The difficulty of this site is that it is neither properly greasy nor properly polar. The target, a Knr4/Smi1-like domain-containing protein from bacteria, offers a patch where exposed hydrophobic side chains from its helices and a connecting loop sit among amides and charged groups. A binder has to cover the hydrophobic part without stranding the polar groups around it. The binder here was a nanobody, and changes to it were tried one after another, each on the best design so far, the incumbent. All structures and effects described here were computed by modelling the interface; none was measured in an experiment.

Target sequence: MSVNIEKIIQLQKRLNVIFPQLYFDFLCEIEDGDVFEVEGSGICIYSCSDLEERNQTYQINEFEPNYFLIGQDGDLGYFVKTDSPDDNSIFSNDLGALGSLEMKKEANDIFDFAKGILLIDR
Starting nanobody: QVQLQESGGGLVQAGGSLRLSCAASGRIDSIPAMGWYRQAPGKERELVATIFSGGWTVYADSVRGRFTIARDNAKNTVYLQMNSLNPEDTAVYYCNAWVQLPGETIPTDYWGQGTQVTVSS

The two are predicted to dock like this:
């Protein structure tokens, strides 16, 4: 059920990021390789294995170097900060307008943001 | 260019405690993470605990509640307090640091030479 803690540590090192603690804890709790949806919302949360490819696809390092993409709902992306490890807040931004629009705070942490998340994976 | 010096290993009876220390020296810009790994004979090296520069920690399930990791950023030193030791904790313990050198953009892993911890029954 839980992702190996070492896998997440090595991901952080490979990507040269430090996740907020509560987001790290969340990644430990979800099944790697599955797709998770925030209940009834259409918002998908990426598992550990998808994070690198999703951030590369949207060029987050280039357009939002202090943020990390953790999920999306269509063209709306959801992010954590990587330059303030004690800030667990969740943010959103239009994936087509990265670097041009201010991030919008959505929640105080991933557990609050994903409250009611259900394992939709079958 | 970076050296990790471990100390504090040794022989202890089951139920006992030990405290490991590891100091990083050299020309260092920052240390985003420090931690401890261990390797028992015939087994792969495994994570014990990691502490990040923001002060938060992760532990392997096998040591949670018994071991405590802490760091002193002024001394570039990490500590591992090991309580309630049992024979399954017997291993060589390796210090690890993820170090940012001056002038480099990507931190690099450094490893200590290891310190033996032996827990007798």
């Amino acid at each position: 059920m839980s992702v190996n803690i070492e896998k997440i540590i090595q991901l952080q090192k490979r990507l040269n990021v430090i996740f907020p603690q509560l987001y790290f804890d969340f990644l430990c709790e979800i099944e790697d390789g599955d797709v998770f949806e925030v209940e009834g919302s259409g918002i998908c949360i990426y598992s550990c294995s998808d994070l690198e490819e999703r951030n590369q696809t949207y060029q987050i390092n280039e357009f939002e170097p202090n943020y990390f993409l953790i999920g999306q709902d269509g063209d709306l992306g959801y992010f954590v900060k990587t330059d303030s490890p004690d800030d667990n807040s969740i943010f959103s931004n239009d994936l087509g307008a990265l670097g041009s629009l201010e991030m919008k705070k959505e929640a105080n942490d991933i557990f609050d943001f994903a409250k009611g998340i259900l394992l939709i994976d079958r | 260019q970076v050296q990790l010096q471990e100390s504090g290993g040794g022989l202890v009876q089951a139920g006992g405690s030990l405290r490991l220390s590891c100091a990083a020296s050299g020309r260092i810009d920052s240390i985003p993470a420090m931690g401890w790994y261990r390797q028992a004979p015939g087994k792969e090296r495994e994570l014990v605990a990691t502490i990040f520069s923001g002060g938060w920690t992760v532990y392997a399930d096998s040591v949670r509640g018994r071991f405590t990791i802490a760091r002193d950023n002024a001394k570039n030193t990490v500590y591992l307090q090991m309580n309630s030791l049992n024979p399954e904790d017997t291993a060589v313990y390796y210090c690890n640091a993820w170090v940012q050198l001056p002038g480099e953009t990507i931190p690099t892993d450094y490893w200590g030479q290891g310190t033996q911890v032996t827990v007798s029954s």

On the target, the helices contributed Ile5, Glu6, Ile9, Gln12, Lys13, Gln21 and Phe24, and the loop between them ran from Asn16 to Pro20. In the starting model, the nanobody's framework residues Tyr37 and Leu47 covered Glu6, Ile5 and Ile9. Its second binding loop, CDR2, placed Phe52 against Ile18, Trp56 against Gln21 and Phe24, and Val58 against Ile5 and Phe24. From the third loop, CDR3, Trp98 lay on Lys13 and Asn16, while Asp109 formed a salt bridge with Lys13.

The first mutant carried P107A, in CDR3. It was predicted to stabilize the complex and became the incumbent. Pro107 had made only marginal contact with target Asn16, whereas the backbone of Ala107 hydrogen-bonded to it. Alanine is smaller and less rigid than proline, which may have let the loop settle closer. Trp98 also reached Gln12, although Tyr37 lost its hydrogen bond to Glu6.

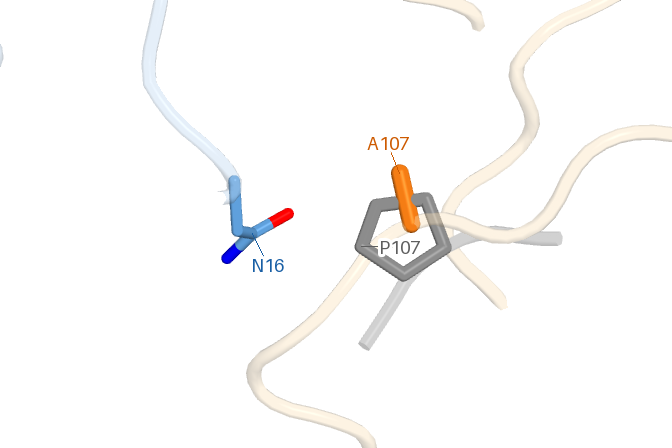
P107A in CDR3, with the old side chain in gray, the new one in orange and target residue Asn16 in blue. Here and below, any dashes link polar atoms that lie close in one sampled model; the text follows the consensus of the predictions, so the two can differ.

Next came W56F, in CDR2. This change was predicted to leave stability about where it was, so the incumbent stayed. Trp56 had rested on target Gln21; Phe56 did the same and touched Phe24 as well. Both side chains are flat, aromatic and hydrophobic, which probably explains why the swap mattered so little.

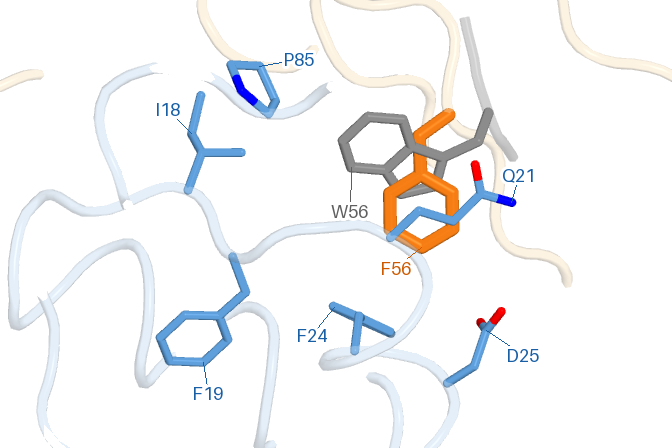
W56F in CDR2, shown with target residues Ile18, Phe19, Gln21, Phe24, Asp25 and Pro85.

Two neighbouring CDR3 changes, I106M and A107V, were then made together. The double mutant was predicted to be neither clearly more nor clearly less stable, and the incumbent was kept. Ile106 had packed against Asn16, while Met106 only grazed Arg14 and Asn16. Val107 lost the backbone hydrogen bond to Asn16 that Ala107 had made. Elsewhere, Tyr37 regained its hydrogen bond to Glu6 as Asn96 gave up one to Lys13. These gains and losses may have roughly cancelled, but the pair cannot be separated here.

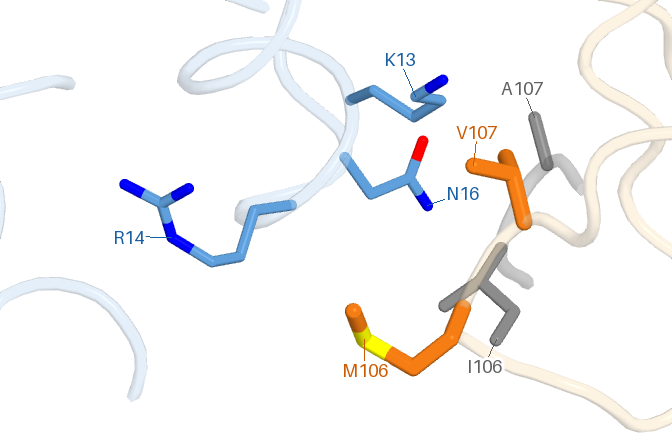
I106M and A107V in CDR3, shown with target residues Lys13, Arg14 and Asn16.

F52Y returned to CDR2. The mutant was predicted to stabilize the complex and replaced the incumbent. Phe52 had lightly touched target Ile9, Gln12 and Phe24. Tyr52 packed on Ile18 and hydrogen-bonded to Gln12. The likely reason is that tyrosine keeps the aromatic ring and adds a polar hydroxyl, which suits a spot where an isoleucine and a glutamine lie close together.

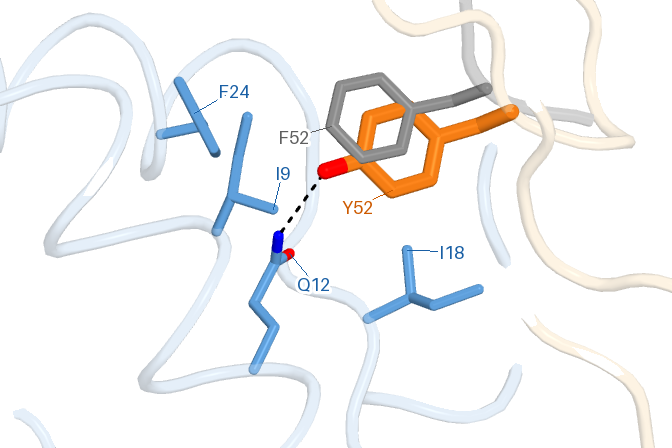
F52Y in CDR2, shown with target residues Ile9, Gln12, Ile18 and Phe24.

W98F altered the large aromatic residue in CDR3. It was predicted to destabilize the complex severely, and the incumbent stood. Trp98 had covered Gln12, Lys13, Asn16 and Ile18 of the target. The model could not place the phenylalanine mutant reliably, so its contacts cannot be compared. Phenylalanine is smaller, and probably could not span the same group of residues.

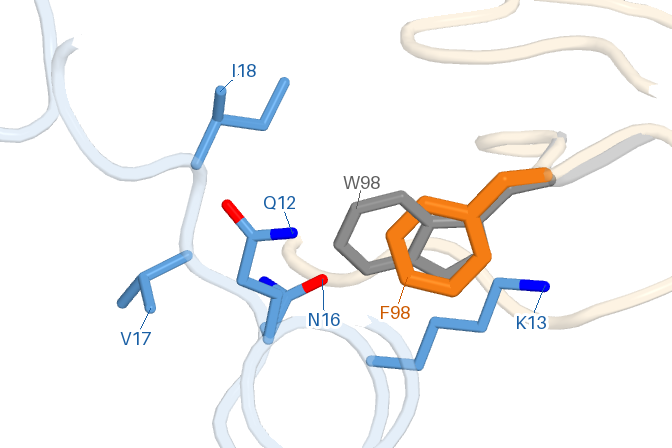
W98F in CDR3, laid onto the earlier design's pose, with target residues Gln12, Lys13, Asn16, Val17 and Ile18.

N96Y and A107H were tried as a pair, both in CDR3. Together they were predicted to destabilize the complex, and the incumbent was retained. Asn96 had hydrogen-bonded to Lys13, which Tyr96 merely brushed. His107 kept the backbone hydrogen bond to Asn16 and added one from its side chain. The extra bond evidently did not rescue the mutant. Bulkier side chains may have fitted poorly here, but the blame cannot be assigned to either change.

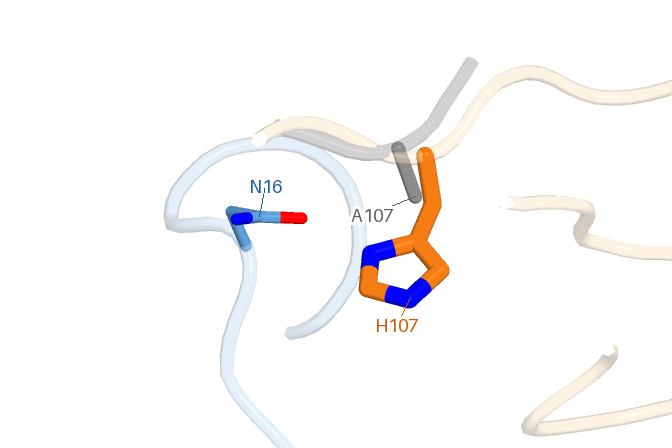
A107H in CDR3, shown with target residue Asn16.

I106L exchanged one CDR3 residue for its isomer. Predicted stability was essentially unchanged, and the incumbent remained. Ile106 and Leu106 both packed on target Asn16. The two side chains have the same size and the same hydrophobic character, which fits the flat result.

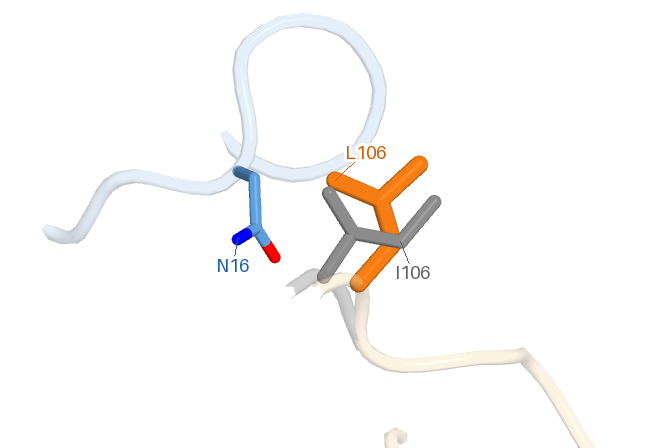
I106L in CDR3, shown with target residue Asn16.

A107V was then made on its own. This mutant was predicted to destabilize the complex severely, leaving the incumbent in place. Val107 kept the backbone hydrogen bond to Asn16, but nearby Trp98 lost its packing on that same residue. Valine's extra bulk may have disturbed the loop. The contacts do not fully account for so large a loss, particularly as valine had been tolerated alongside Met106, when residue 52 was still phenylalanine.

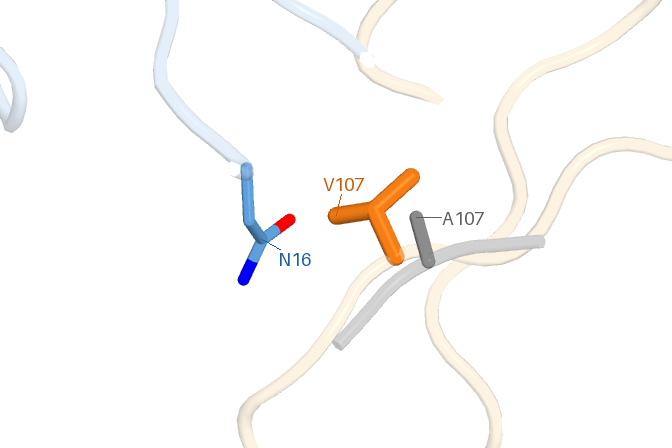
A107V in CDR3, shown with target residue Asn16.

Y59L lay at the far end of CDR2. It was predicted to make no real difference, and the incumbent held. Tyr59 had scarcely reached target Ile5, and Leu59 did no more. With so little contact to begin with, there was probably little to lose.

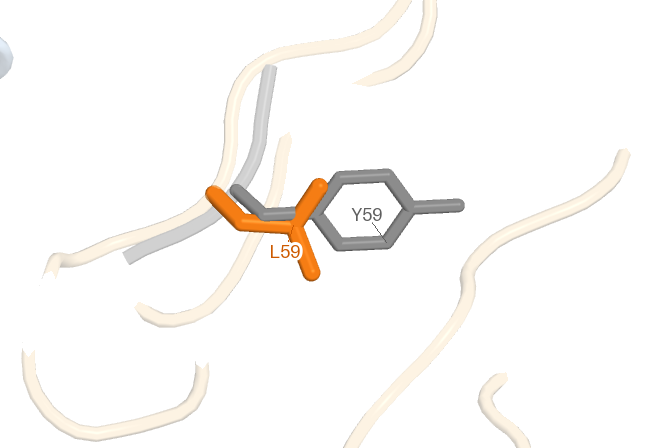
Y59L in CDR2, where no target residue is close enough to be drawn.

W56R and W98K put positive charges in place of two tryptophans at once, one in CDR2 and one in CDR3. The double mutant was predicted to be far less stable than the incumbent, which stayed. Trp56 had packed on Gln21 and Phe24, and Trp98 on Gln12, Lys13, Asn16 and Ile18. Neither replacement could be placed with confidence. A lysine at 98 would bring like charge towards target Lys13, a plausible penalty, but the share due to Arg56 is unknown.

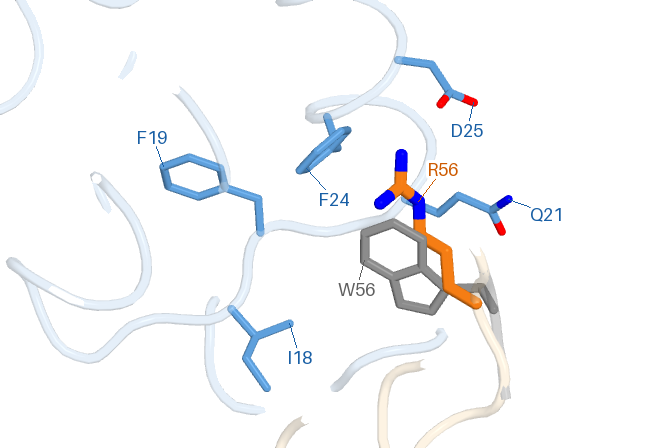
W56R in CDR2, laid onto the earlier design's pose, with target residues Ile18, Phe19, Gln21, Phe24 and Asp25.

T50I and Y52T were both CDR2 changes. The pair was predicted to destabilize the complex, and the incumbent was kept. Ile50 grazed target Ile9 just as Thr50 had. Thr52 lost the hydrogen bond to Gln12 and the packing on Ile18, touching Ile9 and Phe24 instead. The whole nanobody shifted, and Trp56 moved from Gln21 to Ile5, Asp25 and Cys28. Threonine has no ring, so it may have been too small to hold the original arrangement, though the two changes were not separated.

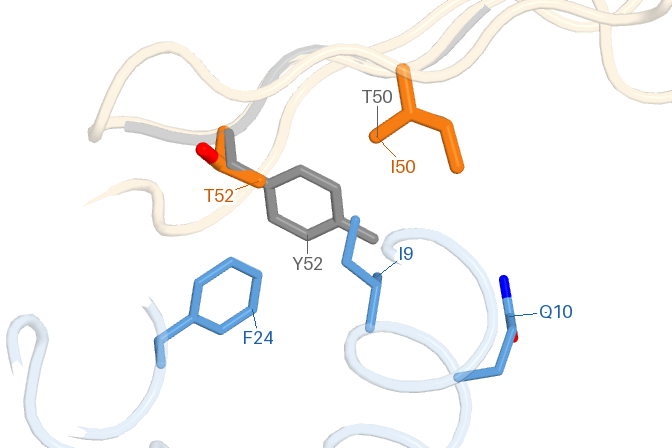
Y52T and T50I in CDR2, with the old binder laid onto the new pose and target residues Ile9, Gln10 and Phe24.

Y52V tested position 52 alone. The mutant was predicted to be less stable, so the incumbent survived. Val52 also gave up Gln12 and Ile18 for Ile9 and Phe24, and the nanobody shifted in much the same way, with Leu47 losing its contacts to Glu6 and Ile9. Valine offers neither a ring nor a polar group, which probably left Gln12 unsatisfied.

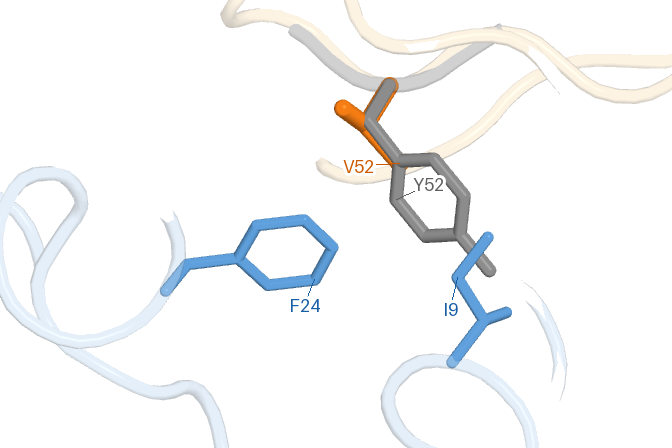
Y52V in CDR2, with the old binder laid onto the new pose and target residues Ile9 and Phe24.

W98Y brought another aromatic residue to CDR3. It was predicted to destabilize the complex severely, and the incumbent was unchanged. Trp98 had its four target neighbours, Gln12, Lys13, Asn16 and Ile18; the model gave no trustworthy placement for Tyr98. An aromatic ring was apparently not enough by itself, and tryptophan's greater size seems the likeliest difference.

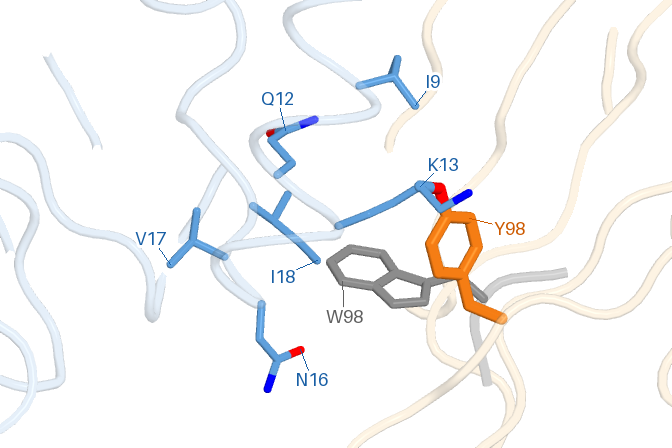
W98Y in CDR3, shown with target residues Ile9, Gln12, Lys13, Asn16, Val17 and Ile18.

G54N and W56T changed two positions near the tip of CDR2. The double mutant was predicted to stabilize the complex and became the incumbent. Gly54 had made no lasting contact, while Asn54 packed on Ile18 and its side chain hydrogen-bonded to the backbone of Phe19. Trp56 had packed on Gln21 and Phe24; Thr56 kept Gln21, and its side chain hydrogen-bonded to the backbone of Phe19 and Gln21. Small polar side chains probably suit this stretch because it exposes backbone polar groups. Asn96 lost its hydrogen bond to Lys13, and Trp98 its packing on Ile18, without cancelling the predicted gain.

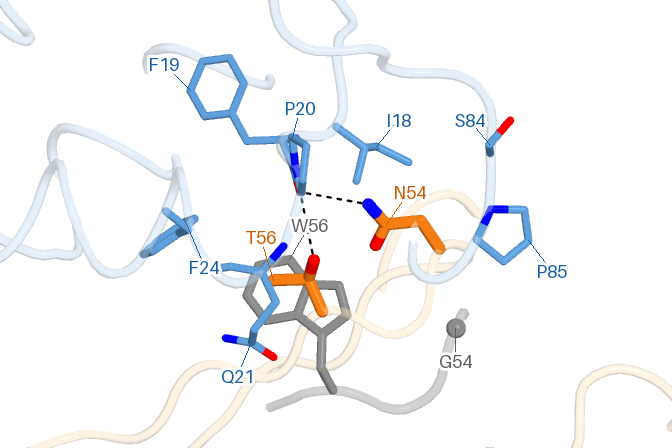
W56T and G54N in CDR2, shown with target residues Ile18, Phe19, Pro20, Gln21, Phe24, Ser84 and Pro85.

Y52I revisited position 52. It was predicted to destabilize the complex severely, and the incumbent stood. Tyr52 had hydrogen-bonded to Gln12 and packed on both Gln12 and Ile18. No dependable placement emerged for Ile52. Isoleucine is hydrophobic but cannot hydrogen-bond through its side chain, so the loss of that polar partner is a reasonable explanation.

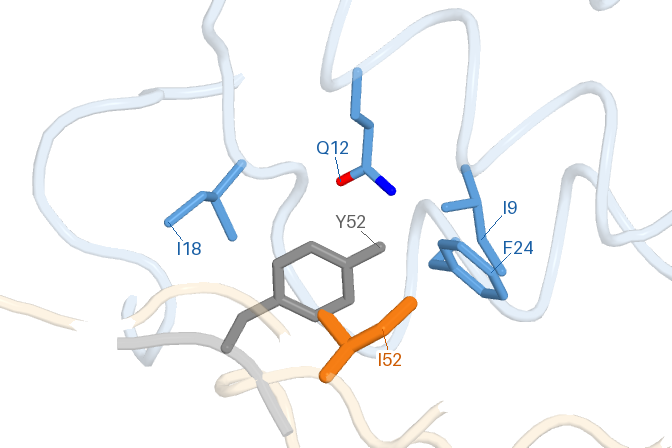
Y52I in CDR2, shown with target residues Ile9, Gln12, Ile18 and Phe24.

N54G restored glycine at position 54 while leaving Thr56 in place. The mutant was predicted to be far less stable, and the incumbent was kept. Asn54 had packed on Ile18 and hydrogen-bonded to the backbone of Phe19. Glycine has no side chain to do either, and the model lost confidence in the placement. With Thr56 present, then, Asn54 appears to be essential.

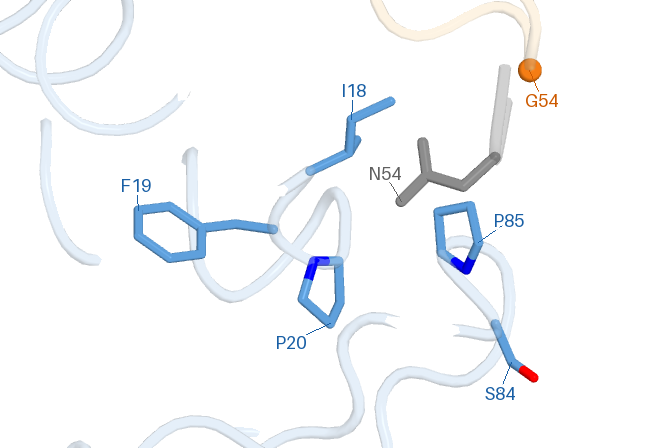
N54G in CDR2, shown with target residues Ile18, Phe19, Pro20, Ser84 and Pro85.

The best design overall was therefore the mutant carrying F52Y, G54N, W56T and P107A, predicted to be far more stable in complex than the starting nanobody.

Best design: QVQLQESGGGLVQAGGSLRLSCAASGRIDSIPAMGWYRQAPGKERELVATIYSNGTTVYADSVRGRFTIARDNAKNTVYLQMNSLNPEDTAVYYCNAWVQLPGETIATDYWGQGTQVTVSS

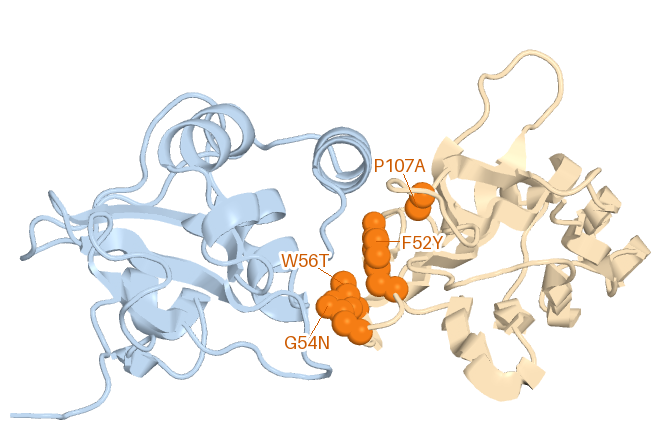
The whole final complex, with the target in pale blue, the binder in pale orange and the side chains that differ from the start as orange spheres.

What the predictions favor at this target is a binder that pairs broad aromatic cover with well-placed polar groups. Position 98 calls for tryptophan, lying over Gln12, Lys13 and Asn16; phenylalanine and tyrosine both fared far worse, as did lysine in a double mutant. Position 52 wants tyrosine, whose ring covers Ile18 while its hydroxyl can engage Gln12. Phenylalanine was second best there, and valine and isoleucine lost ground, as did threonine alongside T50I.

Position 54 wants asparagine to reach the backbone of Phe19, at least when residue 56 is threonine. Thr56 probably helps through its own hydrogen bonds to the target backbone, but it was never tested apart from Asn54. At 107, a small alanine is the safest choice: proline was weaker in the predictions, valine was harmful alone, and histidine failed in company with N96Y. Positions 106 and 59 tolerated similar or modest substitutions and offer little leverage.

Tyr37, Leu47, Val58 and Asp109, with its salt bridge to Lys13, also support the final model. They were never varied, so keeping them is prudent rather than proven. The main things to avoid are shrinking the aromatic residue at 98, removing the ring or hydroxyl at 52, and leaving position 54 bare beside Thr56.